The target is the DUF2293 domain-containing protein from Hoeflea.

Target sequence: MTERLFKAKAVEKHMLKHFPNCPPVHRDEIVRRVVKRTWRDATIGRAVGITVTNYIRHRLTDYEMLMKRHGLTREEARAAEAGTVKVILQSWQKPLDQAELRITILPIKIGNDVDGNDDA

Starting minibinder: MTKKEFVRLSVEFVERNREKYPRLAYILSFPDEIPEEAIIGLIEFFAERDPDLYRELTEYLQAN

Predicted complex (target, then binder):
Amino acid sequence: MTERLFKAKAVEKHMLKHFPNCPPVHRDEIVRRVVKRTWRDATIGRAVGITVTNYIRHRLTDYEMLMKRHGLTREEARAAEAGTVKVILQSWQKPLDQAELRITILPIKIGNDVDGNDDA
Amino acid sequence: MTKKEFVRLSVEFVERNREKYPRLAYILSFPDEIPEEAIIGLIEFFAERDPDLYRELTEYLQAN
Repeated sequence: MTERLFKAKAVEKHMLKHFPNCPPVHRDEIVRRVVKRTWRDATIGRAVGITVTNYIRHRLTDYEMLMKRHGLTREEARAAEAGTVKVILQSWQKPLDQAELRITILPIKIGNDVDGNDDA
Repeated sequence: MTKKEFVRLSVEFVERNREKYPRLAYILSFPDEIPEEAIIGLIEFFAERDPDLYRELTEYLQAN
């Protein structure tokens, strides 16, 4: 069980279940990226999670524009990027039955309230 | 609260306290030009490193 190659239908099913708000164009590309490589010591959930996070960071953030346009230091720009990745990732996961997730380290609830907070 | 409300109130707090948090106030001078998600990340970055910002901003947000 050292290396695995996941099937597209299984990855797509996983994406639809765990990332229901991921736009189809992004979901399809993420599926392609997962299935085109082998995964060492990874479940399908881990392989998908890694791929989703990397996809958001590489395709859906603009780190260089933030630095240049707004005069951010490298650390500040990375913090802005990390915030963007976290918020987008959480928006795609819009759990049907999850408790509200904290987006920041502050004790403030942000984003979607989920009525179904039963045992997940 | 929504992301929009969090960002609006946080920017408002920082502007009102510009003398105490000048770097963050400078970064947020034109908040409409920075994506909300990026602003959230920046707020987190500064609050993580400044206990006074953490406490005071939290109190401000909870009061509104």

All structures and outcomes here come from computational prediction of the interface, and none has been confirmed by experiment.

The first mutant is I27K/Q62W. The binder's I27, in helix 2, rests against target L72, while Q62 in helix 4 only grazes target P107 and I108. The mutant underperforms badly in silico and has no reliable pose. A charge against the leucine is a plausible cause, though the tryptophan may contribute.

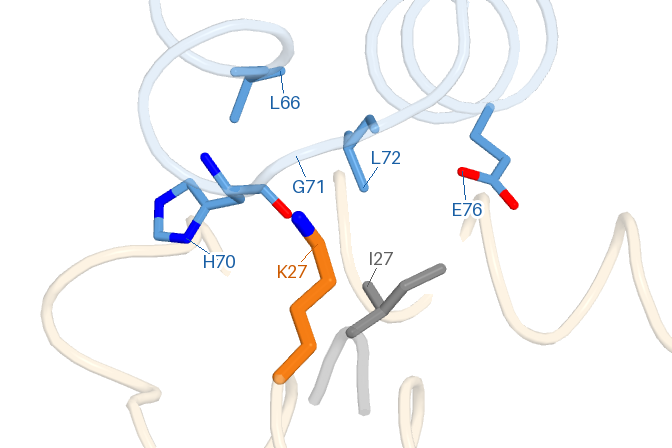
I27K laid onto the parent's pose by target H70, L72 and E76, with the old side chain gray, the new one orange and target residues blue. These views use one predicted model apiece and draw its polar contacts as dashes; the discussion ignores those that don't recur across predictions.

E36R/F46H changes two residues in helix 3: E36 has no stable partner, and F46 lies against target E76. This pair comes out far behind in the prediction. With no dependable placement of the binder, the contacts cannot say which mutation is responsible.

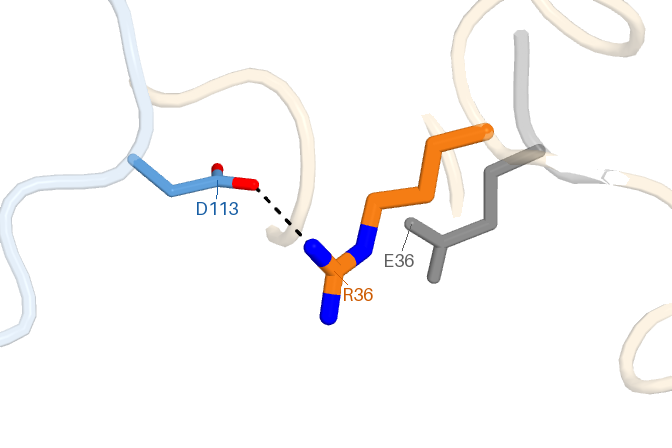
E36R, shown with target D113.

In A38M/Y54I/T58I, the helix 3 alanine touches target A80 and hydrogen-bonds through its backbone to target T84. In helix 4, Y54 covers target I105 through P107, and T58 meets that same proline. The mutant underperforms in silico. I58 reaches target L106 and P107, but M38 and I54 make only glancing contact, and binder E44 stops packing against target I105. Crowding at 38 or loss of the aromatic ring could explain it.

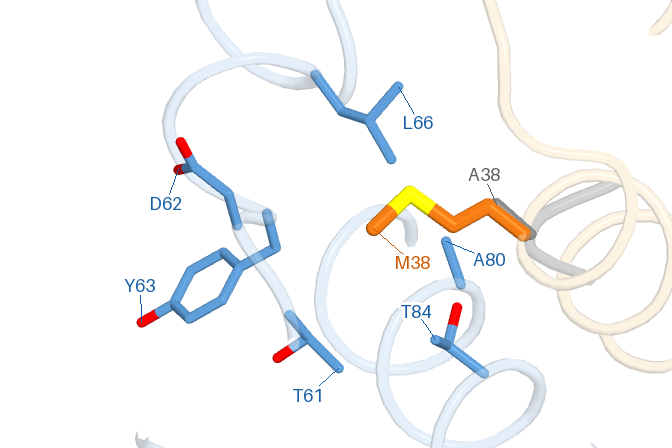
A38M among target Y63, L66, A80 and T84.

R23N/L61V replaces a helix 2 arginine that forms a salt bridge with target E76 and hydrogen-bonds to the backbone of target G71, plus a helix 4 leucine touching target I108. The prediction puts it far behind, without a trustworthy pose. Asparagine has neither the reach nor the charge of arginine, which makes R23N the likelier culprit.

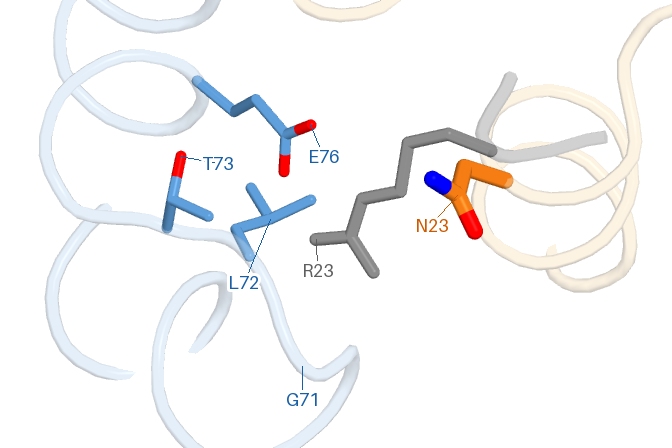
R23N beside target G71, L72, T73 and E76.

Next is E37R/I40V in helix 3, where E37 leans on target T84 and V87, and I40 on target V87 and I103. It underperforms by a wide margin in silico. R37 lies against target G83 and T84, V40 loses steady contact, and the salt bridge from binder E44 to target K86 disappears, along with backbone hydrogen bonds from binder M1 and A38. The pair seems to loosen the interface well beyond its own sites.

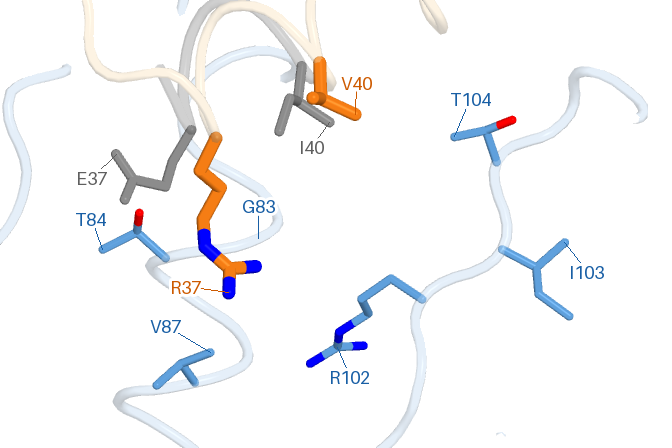
E37R and I40V with target G83, T84, V87 and I103.

P35K/F45W alters a loop proline that brushes target L66 and a helix 3 phenylalanine lying across target E75, E76 and A79. It comes out ahead in the prediction and becomes the parent. K35 forms a salt bridge with target D62, and W45 keeps the phenylalanine's partners. Binder F30 and E33 take over from I34 at target H70, while binder E37 leaves target T84 and V87. The new charge pair and the broader ring could both help.

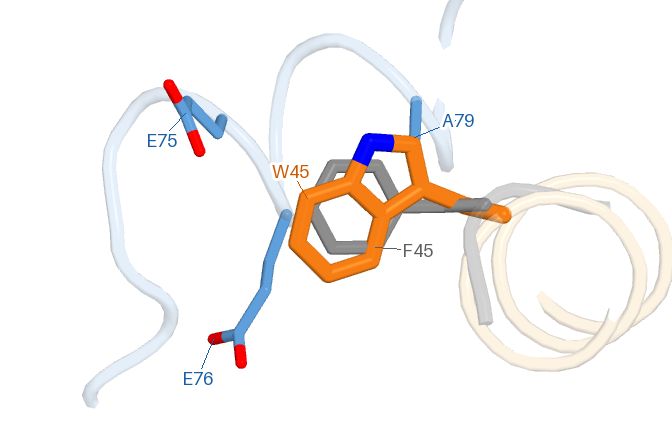
F45W against target E75, E76 and A79.

I27L/A38I changes the isoleucine on target L72 and the alanine on target A80. In silico it underperforms severely, and no convincing pose emerges. Both larger residues tried at 38 belong to losing mutants, suggesting that space there is tight, although neither was tested alone.

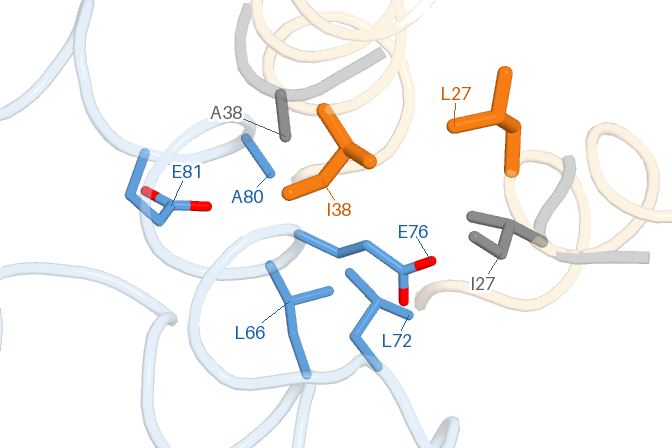
A38I and I27L laid onto the parent's pose, near target L72 and A80.

M1Q/G41N/F46H involves both the N-terminus and helix 3. M1 touches target I108 and pairs its backbone with target K109 and G111, G41 skims target A79, A80 and R102, and F46 sits on target E76. The mutant outperforms the parent in silico, and all three mutations carry forward. The pose shifts: Q1 lets go, binder F6 leaves target L106 and I110, and binder Y26 hydrogen-bonds to the backbone of target H70. N41 packs against target A80 and bonds to its backbone, while H46 hydrogen-bonds to target E76. These polar contacts apparently outweigh those surrendered. The earlier loss with F46H may therefore reflect E36R or the different background.

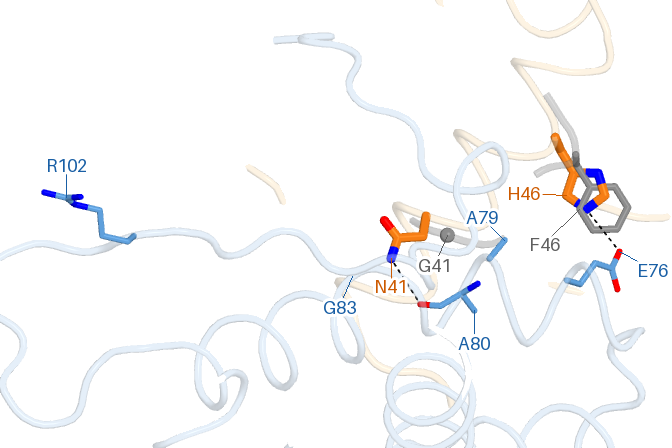
G41N and F46H with target E76, A79 and A80.

In F30Y/L42N/H46F, the helix 2 phenylalanine contacts target H70, L42 in helix 3 nestles among target L72, E76 and A80, and H46 bonds to that glutamate. The result falls far behind in the prediction, with no reliable pose. A polar asparagine probably suits the leucine's largely nonpolar site poorly, though the other mutations may add to the cost.

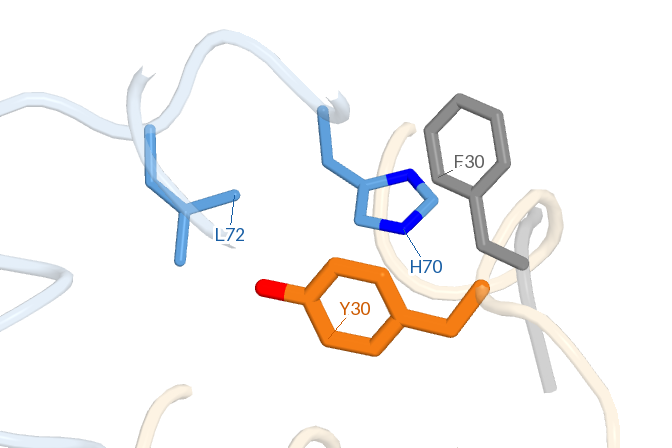
F30Y laid onto the parent's pose beside target H70 and L72.

E19K/E37D changes a helix 1 glutamate with no lasting target contact and a helix 3 glutamate that now just grazes target A80. The prediction comes out about level, so the parent stays. K19 remains free and D37 keeps the same marginal contact, consistent with both being peripheral.

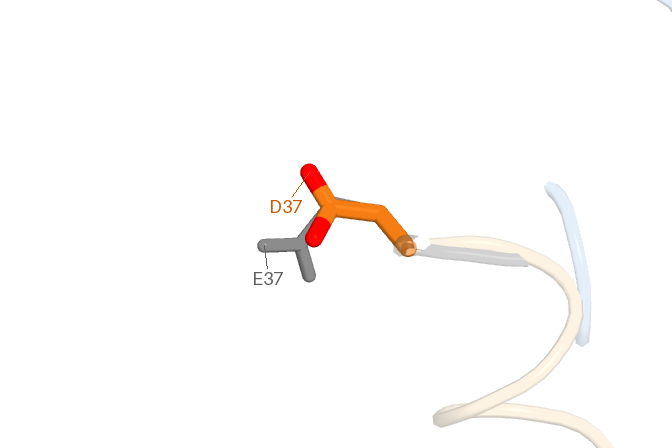
E37D, with no target residue near enough to draw.

Q1Y/L42V/W45Y replaces the unengaged Q1, the leucine among target L72, E76 and A80, and the tryptophan over target E75, E76 and A79. It underperforms heavily in silico. In a shifted pose, Y1 brushes target I108 and Y45 keeps the tryptophan's partners, but V42 reaches only target A80, and binder K35 loses target D62. Valine may be too short to fill the site, and the smaller ring may also matter.

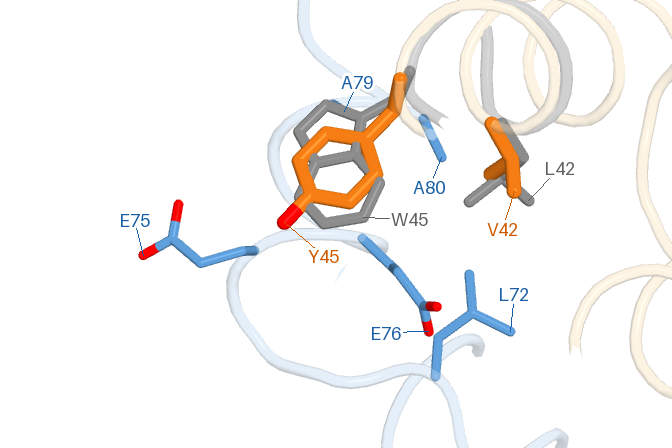
W45Y and L42V by target L72, E75, E76, A79 and A80, with the parent laid onto the new pose.

Q1M/E37D/W45F again changes the free Q1, along with E37 at the edge of target A80 and W45 over target E75, E76 and A79. This combination lands far behind in the prediction. The binder shifts, with M1 regaining target I108 and G111, D37 pairing with target R102, and F45 keeping the same neighbors. Meanwhile binder Y26 and E33 lose contacts with target H70, and binder I34 leaves target L66. Contacts toward the target's C-terminus seem a poor exchange for those around its H70.

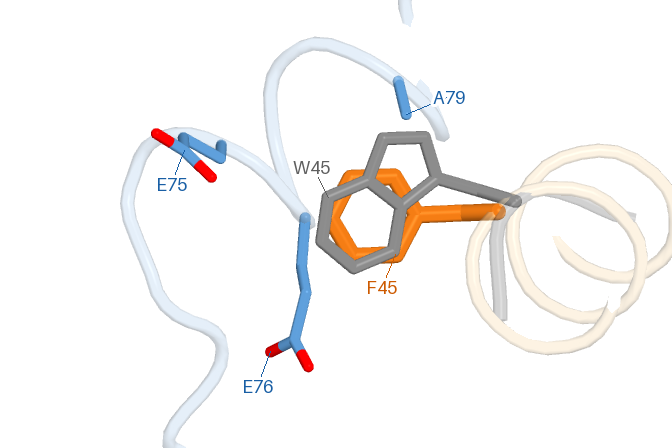
W45F at target E75, E76 and A79, with the parent laid onto the new pose.

Q1M/H46F restores two starting residues, replacing the free glutamine and the histidine bonded to target E76. It underperforms in silico. The pose moves, M1 recovers target I108, K109 and G111, and F46 touches target E76 without a hydrogen bond. Since N41 is still present, at least one of Q1 and H46 appears to contribute to the parent's advantage.

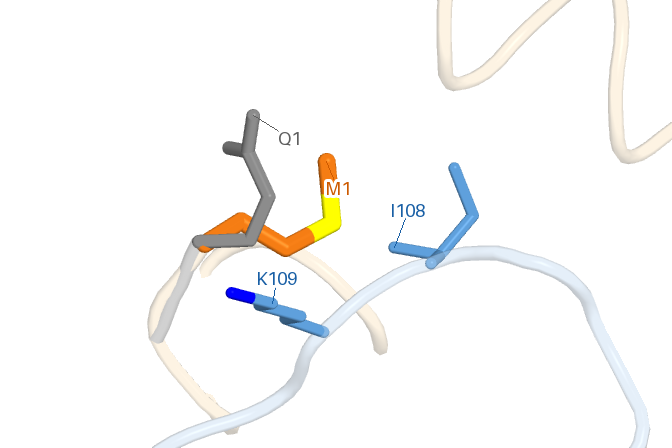
Q1M near target I108 and K109, with the parent laid onto the new pose.

E19K/I40F changes residues in helices 1 and 3 that have no steady target contact in this parent. The mutant comes out behind in the prediction. The pose shifts, but neither new side chain engages the target, so the contacts leave the loss unexplained.

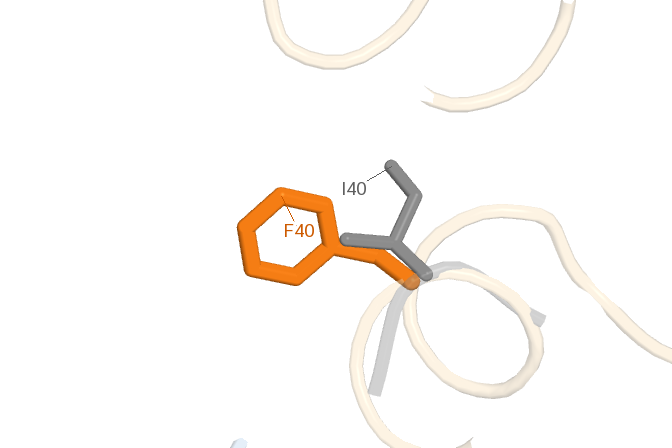
I40F, with no target residue within drawing distance.

E19K/P31S/E37D takes in the free E19, the equally unengaged P31 in helix 2, and E37, which skims target A80. It outperforms the parent in silico and takes its place. None of the new residues holds the target, but the pose adjusts so that binder F30 gains target L72 and binder H46 packs against target E76. Because E19K/E37D alone was neutral, P31S seems to make the difference in this background, perhaps by letting helix 2 settle without the proline's constraint.

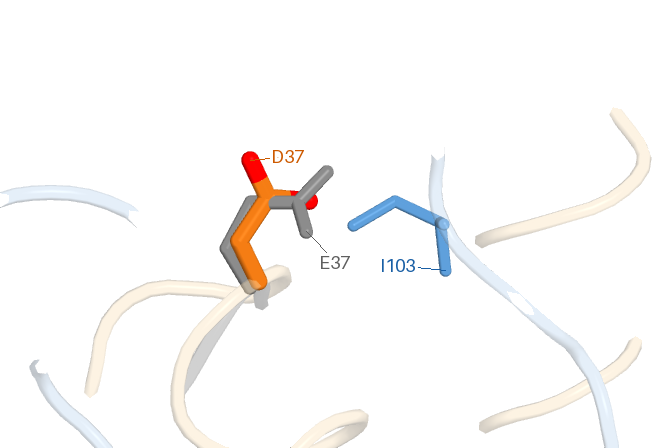
E37D and target I103, with the parent laid onto the new pose.

R23I/Y26T/E44R replaces the arginine holding target G71 and E76, the helix 2 tyrosine bonded to the backbone of target H70, and a helix 3 glutamate now without a stable partner. The prediction places it far behind and yields no dependable pose. Isoleucine cannot make the arginine's polar bonds, and threonine is probably too short to stand in for tyrosine.

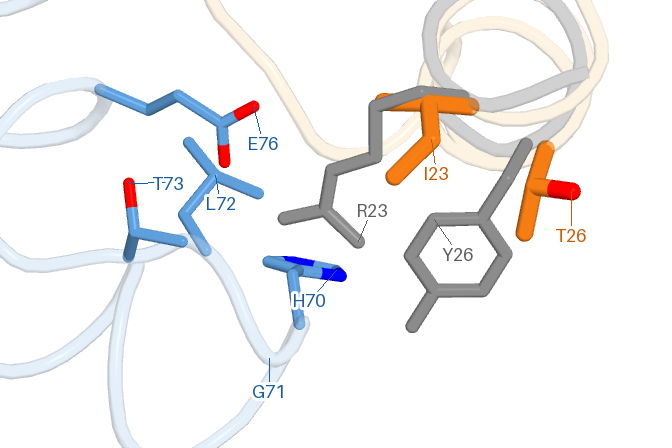
R23I and Y26T laid onto the parent's pose by target H70, G71 and E76.

R23S/W45R changes the same arginine at target G71 and E76, together with the tryptophan across target E75, E76 and A79. It underperforms sharply in silico, and the binder cannot be placed with confidence. Removing two partners of target E76 at once is a likely reason. Every mutant lacking R23 has lost heavily, though always with other mutations present.

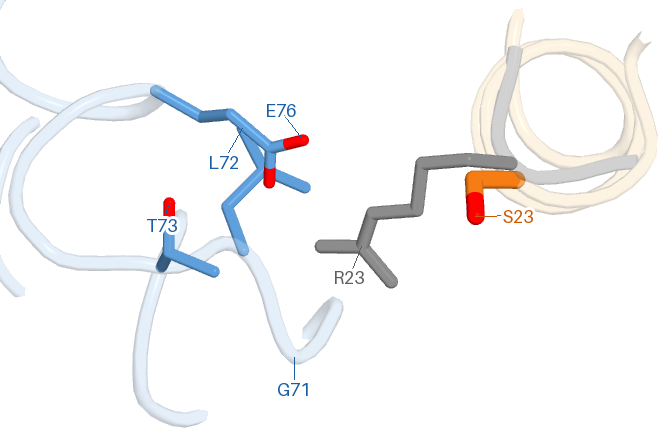
R23S laid onto the parent's pose beside target G71, L72, T73 and E76.

The best design is M1Q/E19K/P31S/P35K/E37D/G41N/F45W/F46H, which comes out far ahead of the start in the prediction and has a confidently modelled interface.

Its sequence: QTKKEFVRLSVEFVERNRKKYPRLAYILSFSDEIKEDAIINLIEWHAERDPDLYRELTEYLQAN

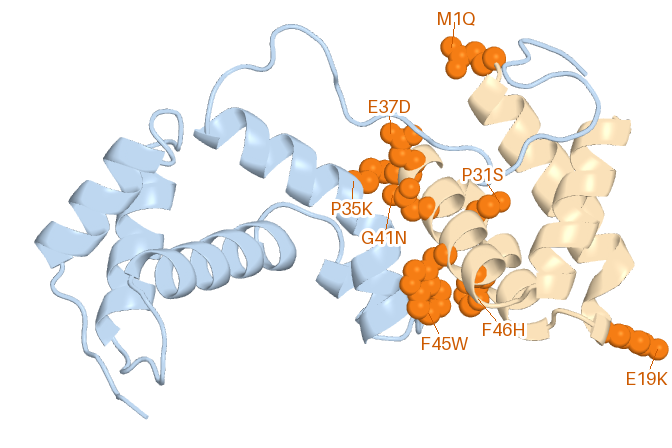
The whole final complex, with the target pale blue, the binder pale orange and side chains that differ from the start as orange spheres.

The predictions favor a binder that concentrates helices 2 and 3 on the target's stretch from L66 to E81, with target E76 at the center. That glutamate takes a salt bridge from an arginine at binder position 23, which also bonds to the backbone of target G71, and a hydrogen bond from a histidine at 46. Around them, the preferred binder residues are a leucine at 42 spanning target L72 and A80, a broad tryptophan at 45, and a small alanine at 38 with a hydrogen-bonding asparagine at 41, both against target A80. Binder Y26, F30 and I34 gather aromatic and aliphatic side chains around target H70, while binder E33 and K35 end up paired with the opposite charges of target R69 and E81. Serine is favored over proline at 31, apparently indirectly.

The predictions disfavor mutants that replace R23, shorten L42 or make it polar, enlarge A38, or change I27 or W45, as well as those that return the binder's N-terminus to target I108 through G111. Since the mutations came in groups, each of these single-position preferences remains an inference.